Antibody Fv variants against a MoaD/ThiS family protein

The target is a MoaD/ThiS family protein from Chloroflexota: MSATIRPFGMLREYLRGEKEARVEGGQTVRQALASLGIPPEVVALVLVNDQPQEKDYVLQEGDVVKILAVIGGG

The starting Fv, numbered sequentially along VH and along VL: VH: QVQLVQSGAEVKKPGASVKVSCKASGYTLTGPFTEWVRQAPRQGLEWMGEINTVNGEIRLNQKFKDRVTMTRDTSTSTVYMELSSLRSEDTAVYYCARFDFPEAREYWGQGTLVTVSS VL: DIVMTQTPLSLSVTPGQPASISCRSSQSLLDDDGMSLLYWYLHKPGQPPQLLIYEVSNRASGVPDRFSGSGSGTDFTLKISRVEAEDVGVYYCMQRRDGSATFGGGTKVEIK

Backbone model:
């Protein structure tokens, strides 16, 4: 069972030139990010199959997860 | 303060192997990759590869695919690069580096001179 | 795979004057997302390399604003608006397309 993480913007640096990474399904988004070395706290928005979700969402087979960083003046 | 401290200079004969260490000290960096870059005398920088210190995934310059191994020891915050079947053209200063993202700061080790001579 | 070609090979610059360094890739660095992972480094004598610019135009932490990067596709430029004595060294571009990296051949900058 696998899902795909697609970082956008500056989060691309965590994949060092790869557009996406495969992760095991059945884990939360938070766990999948940690497994790739992406700290969950730098991710502000999670879109699973283009729908907003929480980081505790459990990944299903074939899910495509887009992640974006914190945006703002801080 | 964050530092990357590399093992000391090495002199090796052709055909031998060398293992260079890179230890992070200070507080923990958030970026997952440690990369290795070398510079031979009077030459430019050459990327050798990198290791994801969280999951151990390795990406290598194809030039070195059959001769380079990278490992990590997460308990000591140390990464190792081993280059085998050494040749005289492997004489170089070897650097490790880590990109601390999102701080947008990159830390480099002090360099390790490896000399390969008969 | 991707070859990075820098011009000029060296520059001799009067202090306070601008400098411009070109980097050209053998194939486009623009990916489907409109991103190019193109970096600039400075290697000063006696020091490890230092990151100046990431993702074409973003300055790394602590890098003075006299350094700026631009470009897209295959053509990239590093500009130094006013060269200072501390800017002496060899400048490298580097790309990270498809999970590997390649440095350019370097451009030596010195003060005349």
């Amino acid at each position: 069972m696998s899902a795909t993480i697609r970082p956008f913007g500056m989060l691309r640096e965590y994949l060092r030139g790869e557009k996406e990474a495969r992760v095991e399904g059945g884990q939360t988004v938070r766990q999948a990010l940690a497994s790739l070395g992406i700290p969950p706290e730098v991710v502000a928005l999670v879109l699973v199959n283009d729908q907003p979700q929480e980081k505790d969402y459990v990944l299903q087979e074939g899910d495509v997860v887009k992640i974006l960083a914190v945006i703002g003046g801080g | 303060q964050v530092q990357l401290v590399q093992s000391g200079a090495e002199v090796k004969k052709p055909g031998a192997s060398v293992k260079v260490s890179c230890k992070a000290s200070g507080y923990t960096l958030t970026g997952p990759f440690t990369e290795w870059v070398r510079q031979a005398p009077r030459q430019g920088l050459e990327w050798m590869g990198e290791i994801n210190t969280v999951n151990g995934e390795i990406r290598l310059n194809q030039k070195f695919k059959d001769r380079v191994t990278m490992t990590r020891d997460t308990s000591t915050s140390t990464v190792y690069m081993e280059l085998s079947s050494l040749r005289s053209e492997d004489t170089a200063v070897y650097y490790c580096a880590r990109f601390d993202f999102p701080e947008a700061r990159e830390y480099w080790g002090q360099g390790t001179l490896v000399t390969v001579s008969s | 795979d991707i070859v990075m070609t820098q011009t000029p090979l060296s520059l001799s610059v009067t202090p306070g004057q601008p400098a411009s360094i070109s980097c050209r890739s053998s194939q486009s660095l623009l990916d489907d997302d409109g991103m190019s992972l193109l970096y600039w480094y400075l290697h000063k004598p006696g020091q490890p390399p230092q990151l100046l610019i990431y993702e074409v135009s973003n300055r790394a932490s602590g890098v003075p604003d006299r350094f700026s990067g631009s470009g897209s596709g295959t053509d990239f430029t590093l500009k130094i608006s006013r060269v200072e004595a501390e800017d002496v060294g060899v400048y490298y571009c580097m790309q990270r397309r498809d999970g590997s990296a390649t440095f350019g051949g370097g451009t030596k900058v010195e003060i005349k």

All structures here are computed, and each outcome reflects how a predicted interface scores, with nothing measured.

1. Q: What do VH N52L and VL G99Y do to the starting design?

A: They are expected to reduce affinity, so the start remains the working design. There, VH N52 hydrogen-bonds to the backbone of target L36, which a leucine side chain cannot do. VL G99 grazes target R16, G17 and E18, where tyrosine may be too bulky. The variant cannot be placed reliably, so both explanations are tentative.

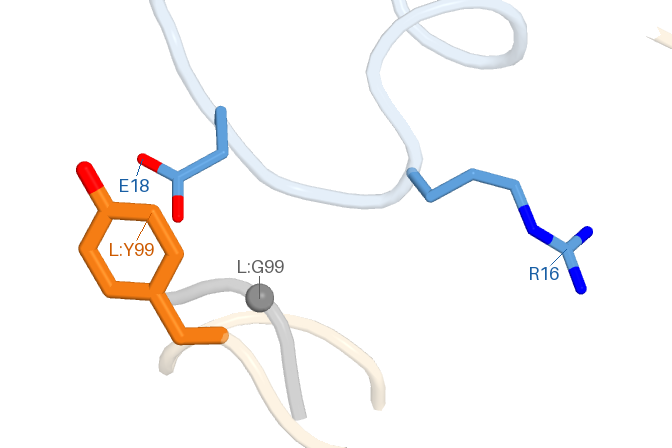
VL G99Y, laid onto the earlier pose near target R16 and E18, with the old side chain gray, the new one orange and target residues blue. Here and below, any dashes link polar atoms that lie close in one sampled model; the text goes by what most predictions agree on, which may be fewer bonds.

2. Q: How do VH F33W and VH E35D fare?

A: They give a large predicted gain and enter the working design. VH W33 still lies against target R16 and adds a hydrogen bond to the backbone of target Y14, presumably through the indole NH that phenylalanine lacks. The shorter VH D35 keeps the salt bridge to target R16, while VH F101 loses its backbone hydrogen bond to target Y14. The new bond may explain the gain, but neither substitution is tested alone.

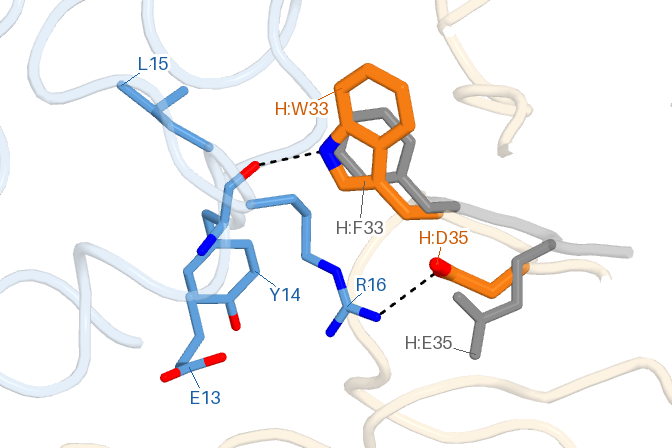
VH F33W and VH E35D with target E13, Y14, L15 and R16.

3. Q: What follows from VH V54F with VH E106R?

A: The variant is far inferior by the score and is dropped. VH V54 rests on target G37, a close approach that may leave no room for a ring. VH E106 has no stable contact, though reversing its charge could disfavor the target's basic residues. With no trustworthy pose for the variant, the cause stays open.

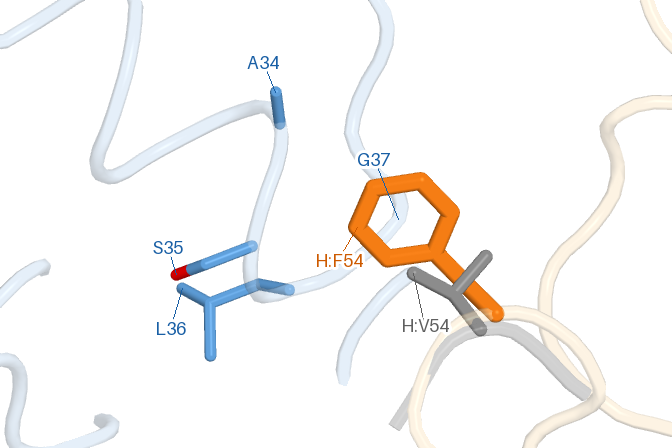
VH V54F, laid onto the earlier pose beside target A34, S35, L36 and G37.

4. Q: What is the effect of VL L37F?

A: It is expected to enhance affinity and is carried forward. Leucine packs against target G17, whereas the broader ring covers target R12 as well, probably filling the space better. Backbone hydrogen bonds also form from VH F101 to target Y14 and from VL D98 to target E18, although VH P32 and VH R59 give up contacts with target Y14 and R16, respectively.

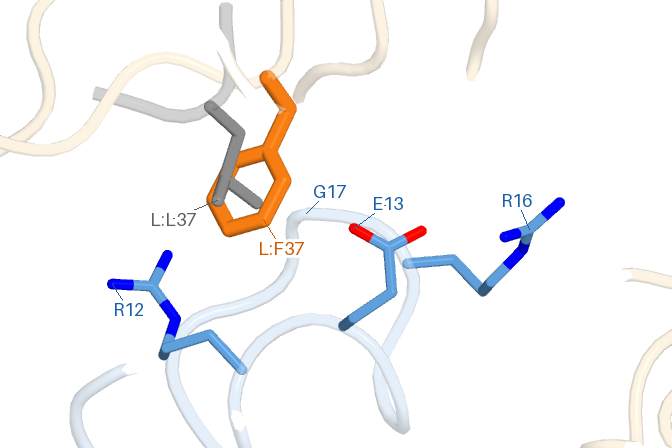
VL L37F with target R12, E13, R16 and G17.

5. Q: How do VH N55R and VH R59Y compare with the working design?

A: They bring a large predicted loss and are set aside. VH N55 and VH R59 hydrogen-bond to the target backbone at S35 and L15. Afterwards, VH R55 merely leans on target L36, VH Y59 brushes target E18, and the bond from VH N52 to target L36 is gone too. Packing seems a poor replacement for this loop's polar hold on the backbone.

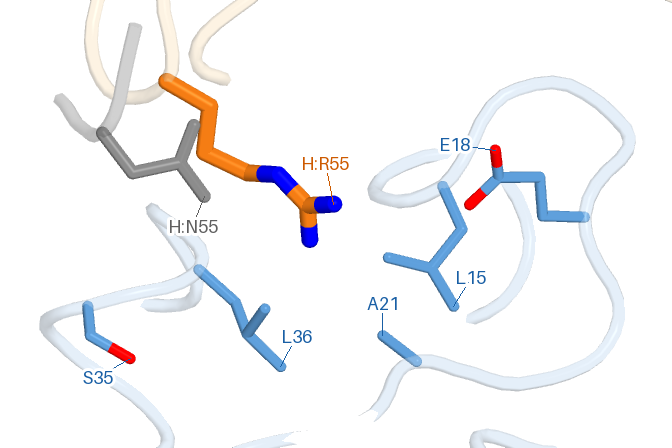
VH N55R with target L15, E18, A21, S35 and L36.

6. Q: What happens with VL R96D?

A: Affinity is expected to fall sharply, so arginine stays. VL R96 lies against target R16 despite their shared charge, and aspartate turns that contact into a salt bridge. However, hydrogen bonds from VH N55 to target S35 and from VL D98 to target E18 disappear. Arginines can stack, and this one may support the surrounding interface in a way that outweighs charge pairing.

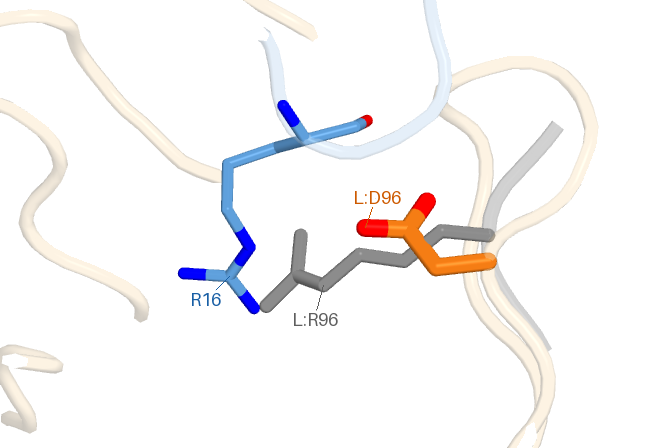
VL R96D beside target R16.

7. Q: What comes of VH E106D with VL D32S?

A: The score is about level, and the working design is unchanged. Shortening VH E106 removes only a glancing contact with target R16. VL S32 replaces a salt bridge to target K19 with a hydrogen bond, suggesting that a neutral polar partner may suffice there.

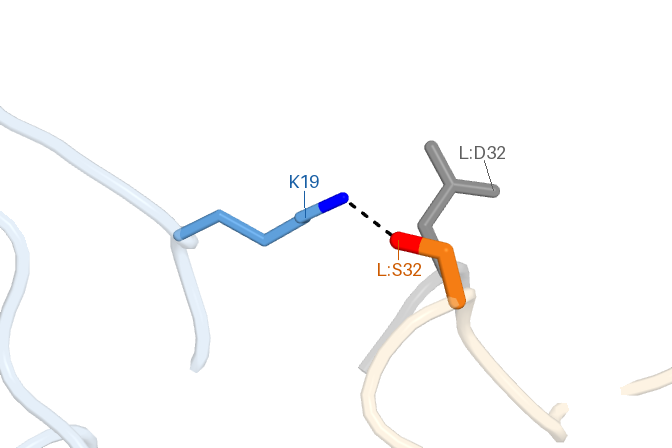
VL D32S beside target K19.

8. Q: How do VH P32A, VH P102A and VL E55A fare together?

A: They are much inferior by the score and are not kept. VH A32 loses proline's contact with target G37, while VH position 102 only skims target Y14 either way. VL A55 removes a like charge near target E13 and meets target M10. That relief may be outweighed by VH W33 and VH N52 losing their bonds to the target backbone, but no single substitution can be blamed.

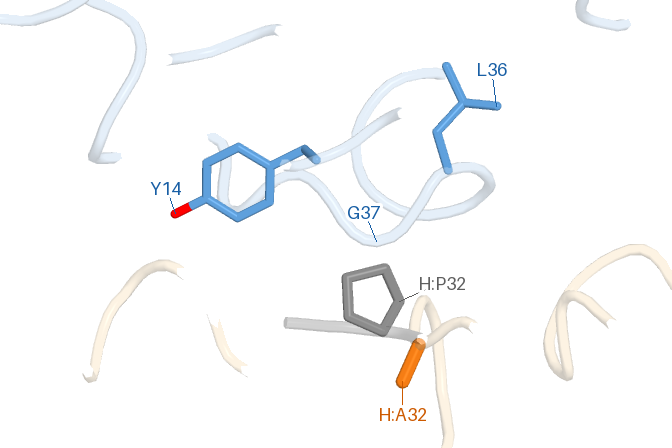
VH P32A with target Y14, L36 and G37.

9. Q: What does VH F99R do?

A: The result is a predicted loss, and phenylalanine stays. The ring packs against target E13. Arginine forms a salt bridge with that residue but also brings positive charge close to target R16, and VH F101 slips off target M10. An uncharged ring may be the better fit between opposite target charges.

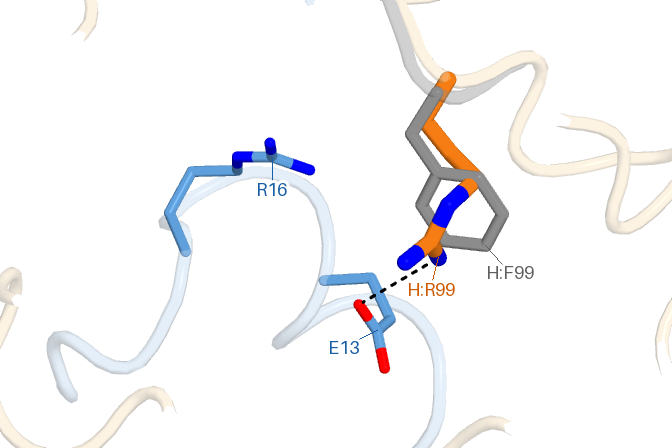
VH F99R with target E13 and R16.

10. Q: What is the outcome of VL M35G?

A: It is expected to reduce affinity and is discarded. Methionine covers target G9 and R12, whereas glycine hardly reaches the arginine. New contacts elsewhere, including a salt bridge from VH E106 to target R16, apparently fail to repay the lost packing.

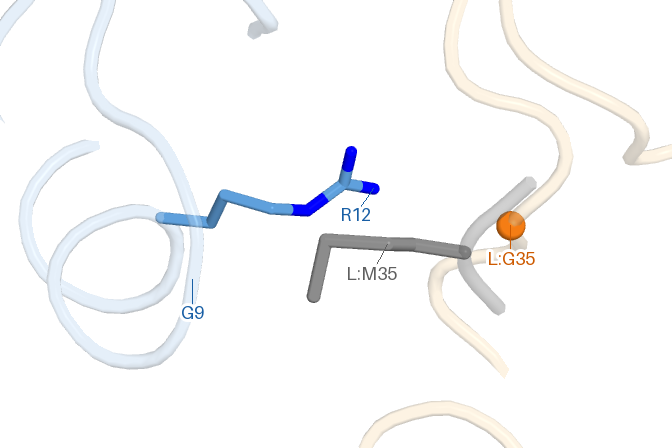
VL M35G with target G9 and R12.

11. Q: What about VL D98I with VL G99Y?

A: This step is a large predicted loss, so the working design stands. Both original residues hydrogen-bond to target E18 through their backbones. VL I98 removes a like charge but makes no lasting contact, and VL Y99 only rests against target E18. The larger side chains may distort the turn that presents those backbone groups. VL G99Y also appears in step 1, but is never tested alone.

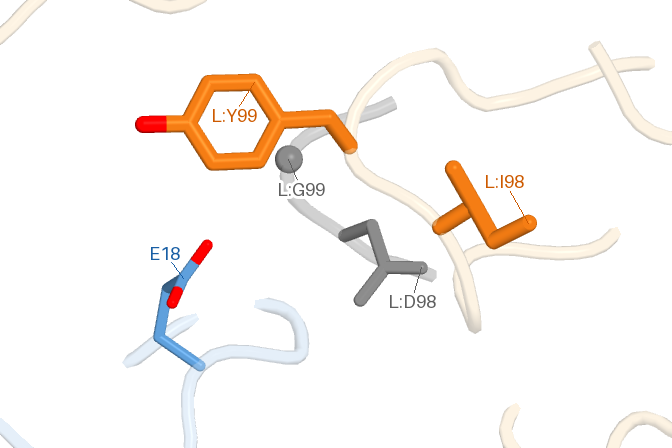
VL D98I and VL G99Y near target E18, with the old binder laid onto the new pose.

12. Q: What do VH F99N, VL D33Y and VL F37L do together?

A: The variant is inferior by the score, and none is retained. VH N99 gives up packing against target E13. VL Y33 trades a salt bridge to target R12 for packing against target R6, F8 and R12, and VL L37 makes only faint contacts. Undoing step 4 probably contributes, though the shares cannot be separated.

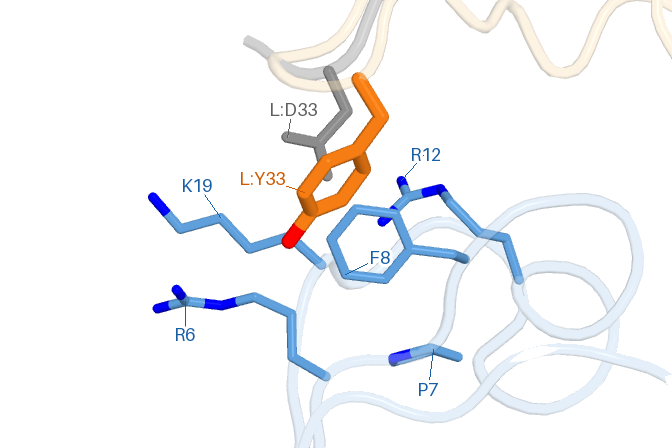
VL D33Y with target R6, P7, F8, R12 and K19.

13. Q: How does VL R96E fare?

A: It is expected to reduce affinity greatly and is rejected. Glutamate keeps the packing against target R16 and adds a salt bridge, so the local contacts do not explain the result. As in step 6, the backbone bond from VL D98 to target E18 is lost, hinting that an acid here unsettles the loop.

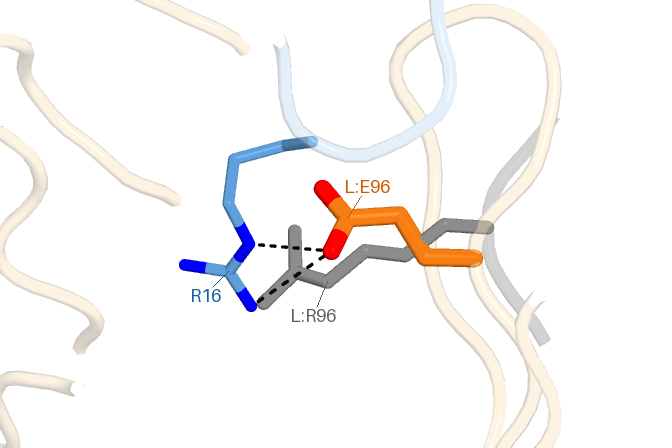
VL R96E beside target R16.

14. Q: What follows from VH F101R?

A: Predicted affinity is essentially unchanged, and the working design keeps phenylalanine. Arginine still lies against target M10 and E13 but loses the packing and backbone hydrogen bond with target Y14. New packing by VH P102 on target M10 and VL F37 on target E13 may compensate, so the ring appears dispensable.

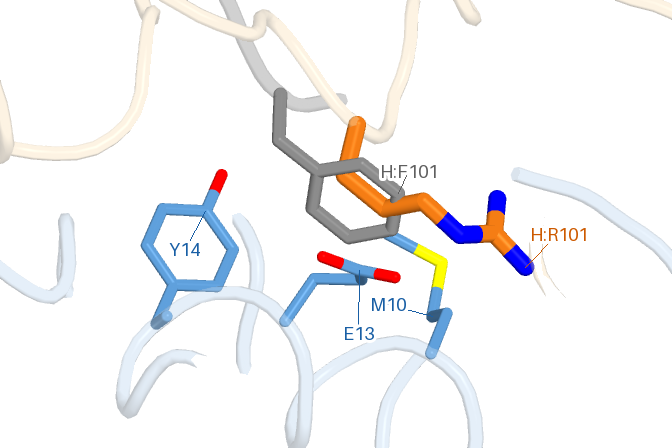
VH F101R with target M10, E13 and Y14.

15. Q: What is the effect of VH L29I, VH E50Q and VH F101P?

A: The combination is superior by the score and becomes the working design. VH position 29 has no stable target contact before or after. VH Q50 loses the salt bridge to target R16, as does VH D35, while VH F99 now packs against that arginine. VH P101 stays on target E13 and Y14, leaving target M10 to VH P102, and VH T30 gains a hydrogen bond to target Y14. Proline may stiffen the loop in a useful shape, but its part is not isolated.

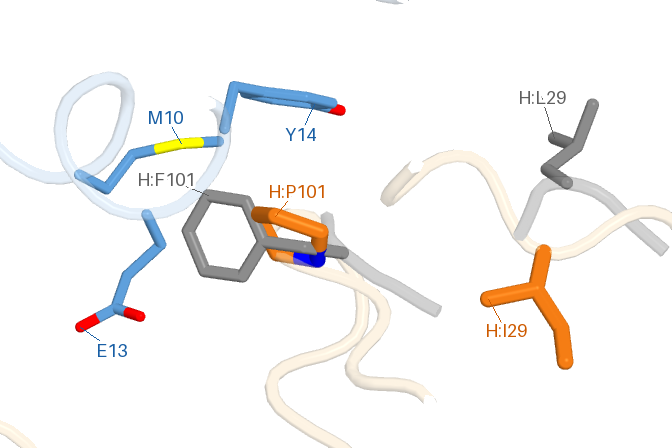
VH F101P and VH L29I with target M10, E13 and Y14.

The best design overall is that of step 15, far superior to the start by the score. It carries VH L29I, F33W, E35D, E50Q and F101P, together with VL L37F.

Its sequence: VH: QVQLVQSGAEVKKPGASVKVSCKASGYTITGPWTDWVRQAPRQGLEWMGQINTVNGEIRLNQKFKDRVTMTRDTSTSTVYMELSSLRSEDTAVYYCARFDPPEAREYWGQGTLVTVSS VL: DIVMTQTPLSLSVTPGQPASISCRSSQSLLDDDGMSFLYWYLHKPGQPPQLLIYEVSNRASGVPDRFSGSGSGTDFTLKISRVEAEDVGVYYCMQRRDGSATFGGGTKVEIK

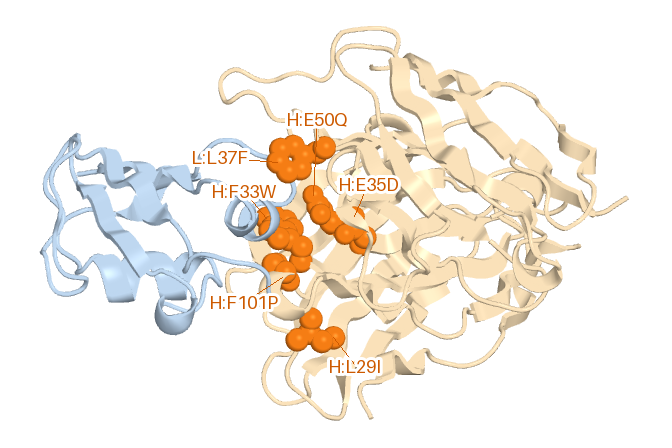
The final complex, with the target pale blue, the binder pale orange and side chains that differ from the start as orange spheres.

The predictions favor a binder that covers the target from R12 to G17 with broad packing surfaces: aromatic rings at VH 33, VH 99 and VL 37, and a long side chain such as methionine at VL 35. VH 101 is more tolerant, accepting arginine or, alongside other substitutions, proline.

Around this center, they favor polar contacts. VH N52, N55 and R59 hydrogen-bond to the target backbone, VH T30 to target Y14, and VL Y39 to target E13. VL D31 and D33 supply acids for target R12, while the backbones of VL D98 and G99 engage target E18.

The predictions disfavor acids in place of VL R96, arginine at VH 99 and glycine at VL 35. On evidence from combined substitutions only, they also disfavor bulky replacements at VH 54, VL 98 and VL 99. Against this target, preserving packing and backbone hydrogen bonds generally scores better than adding a salt bridge.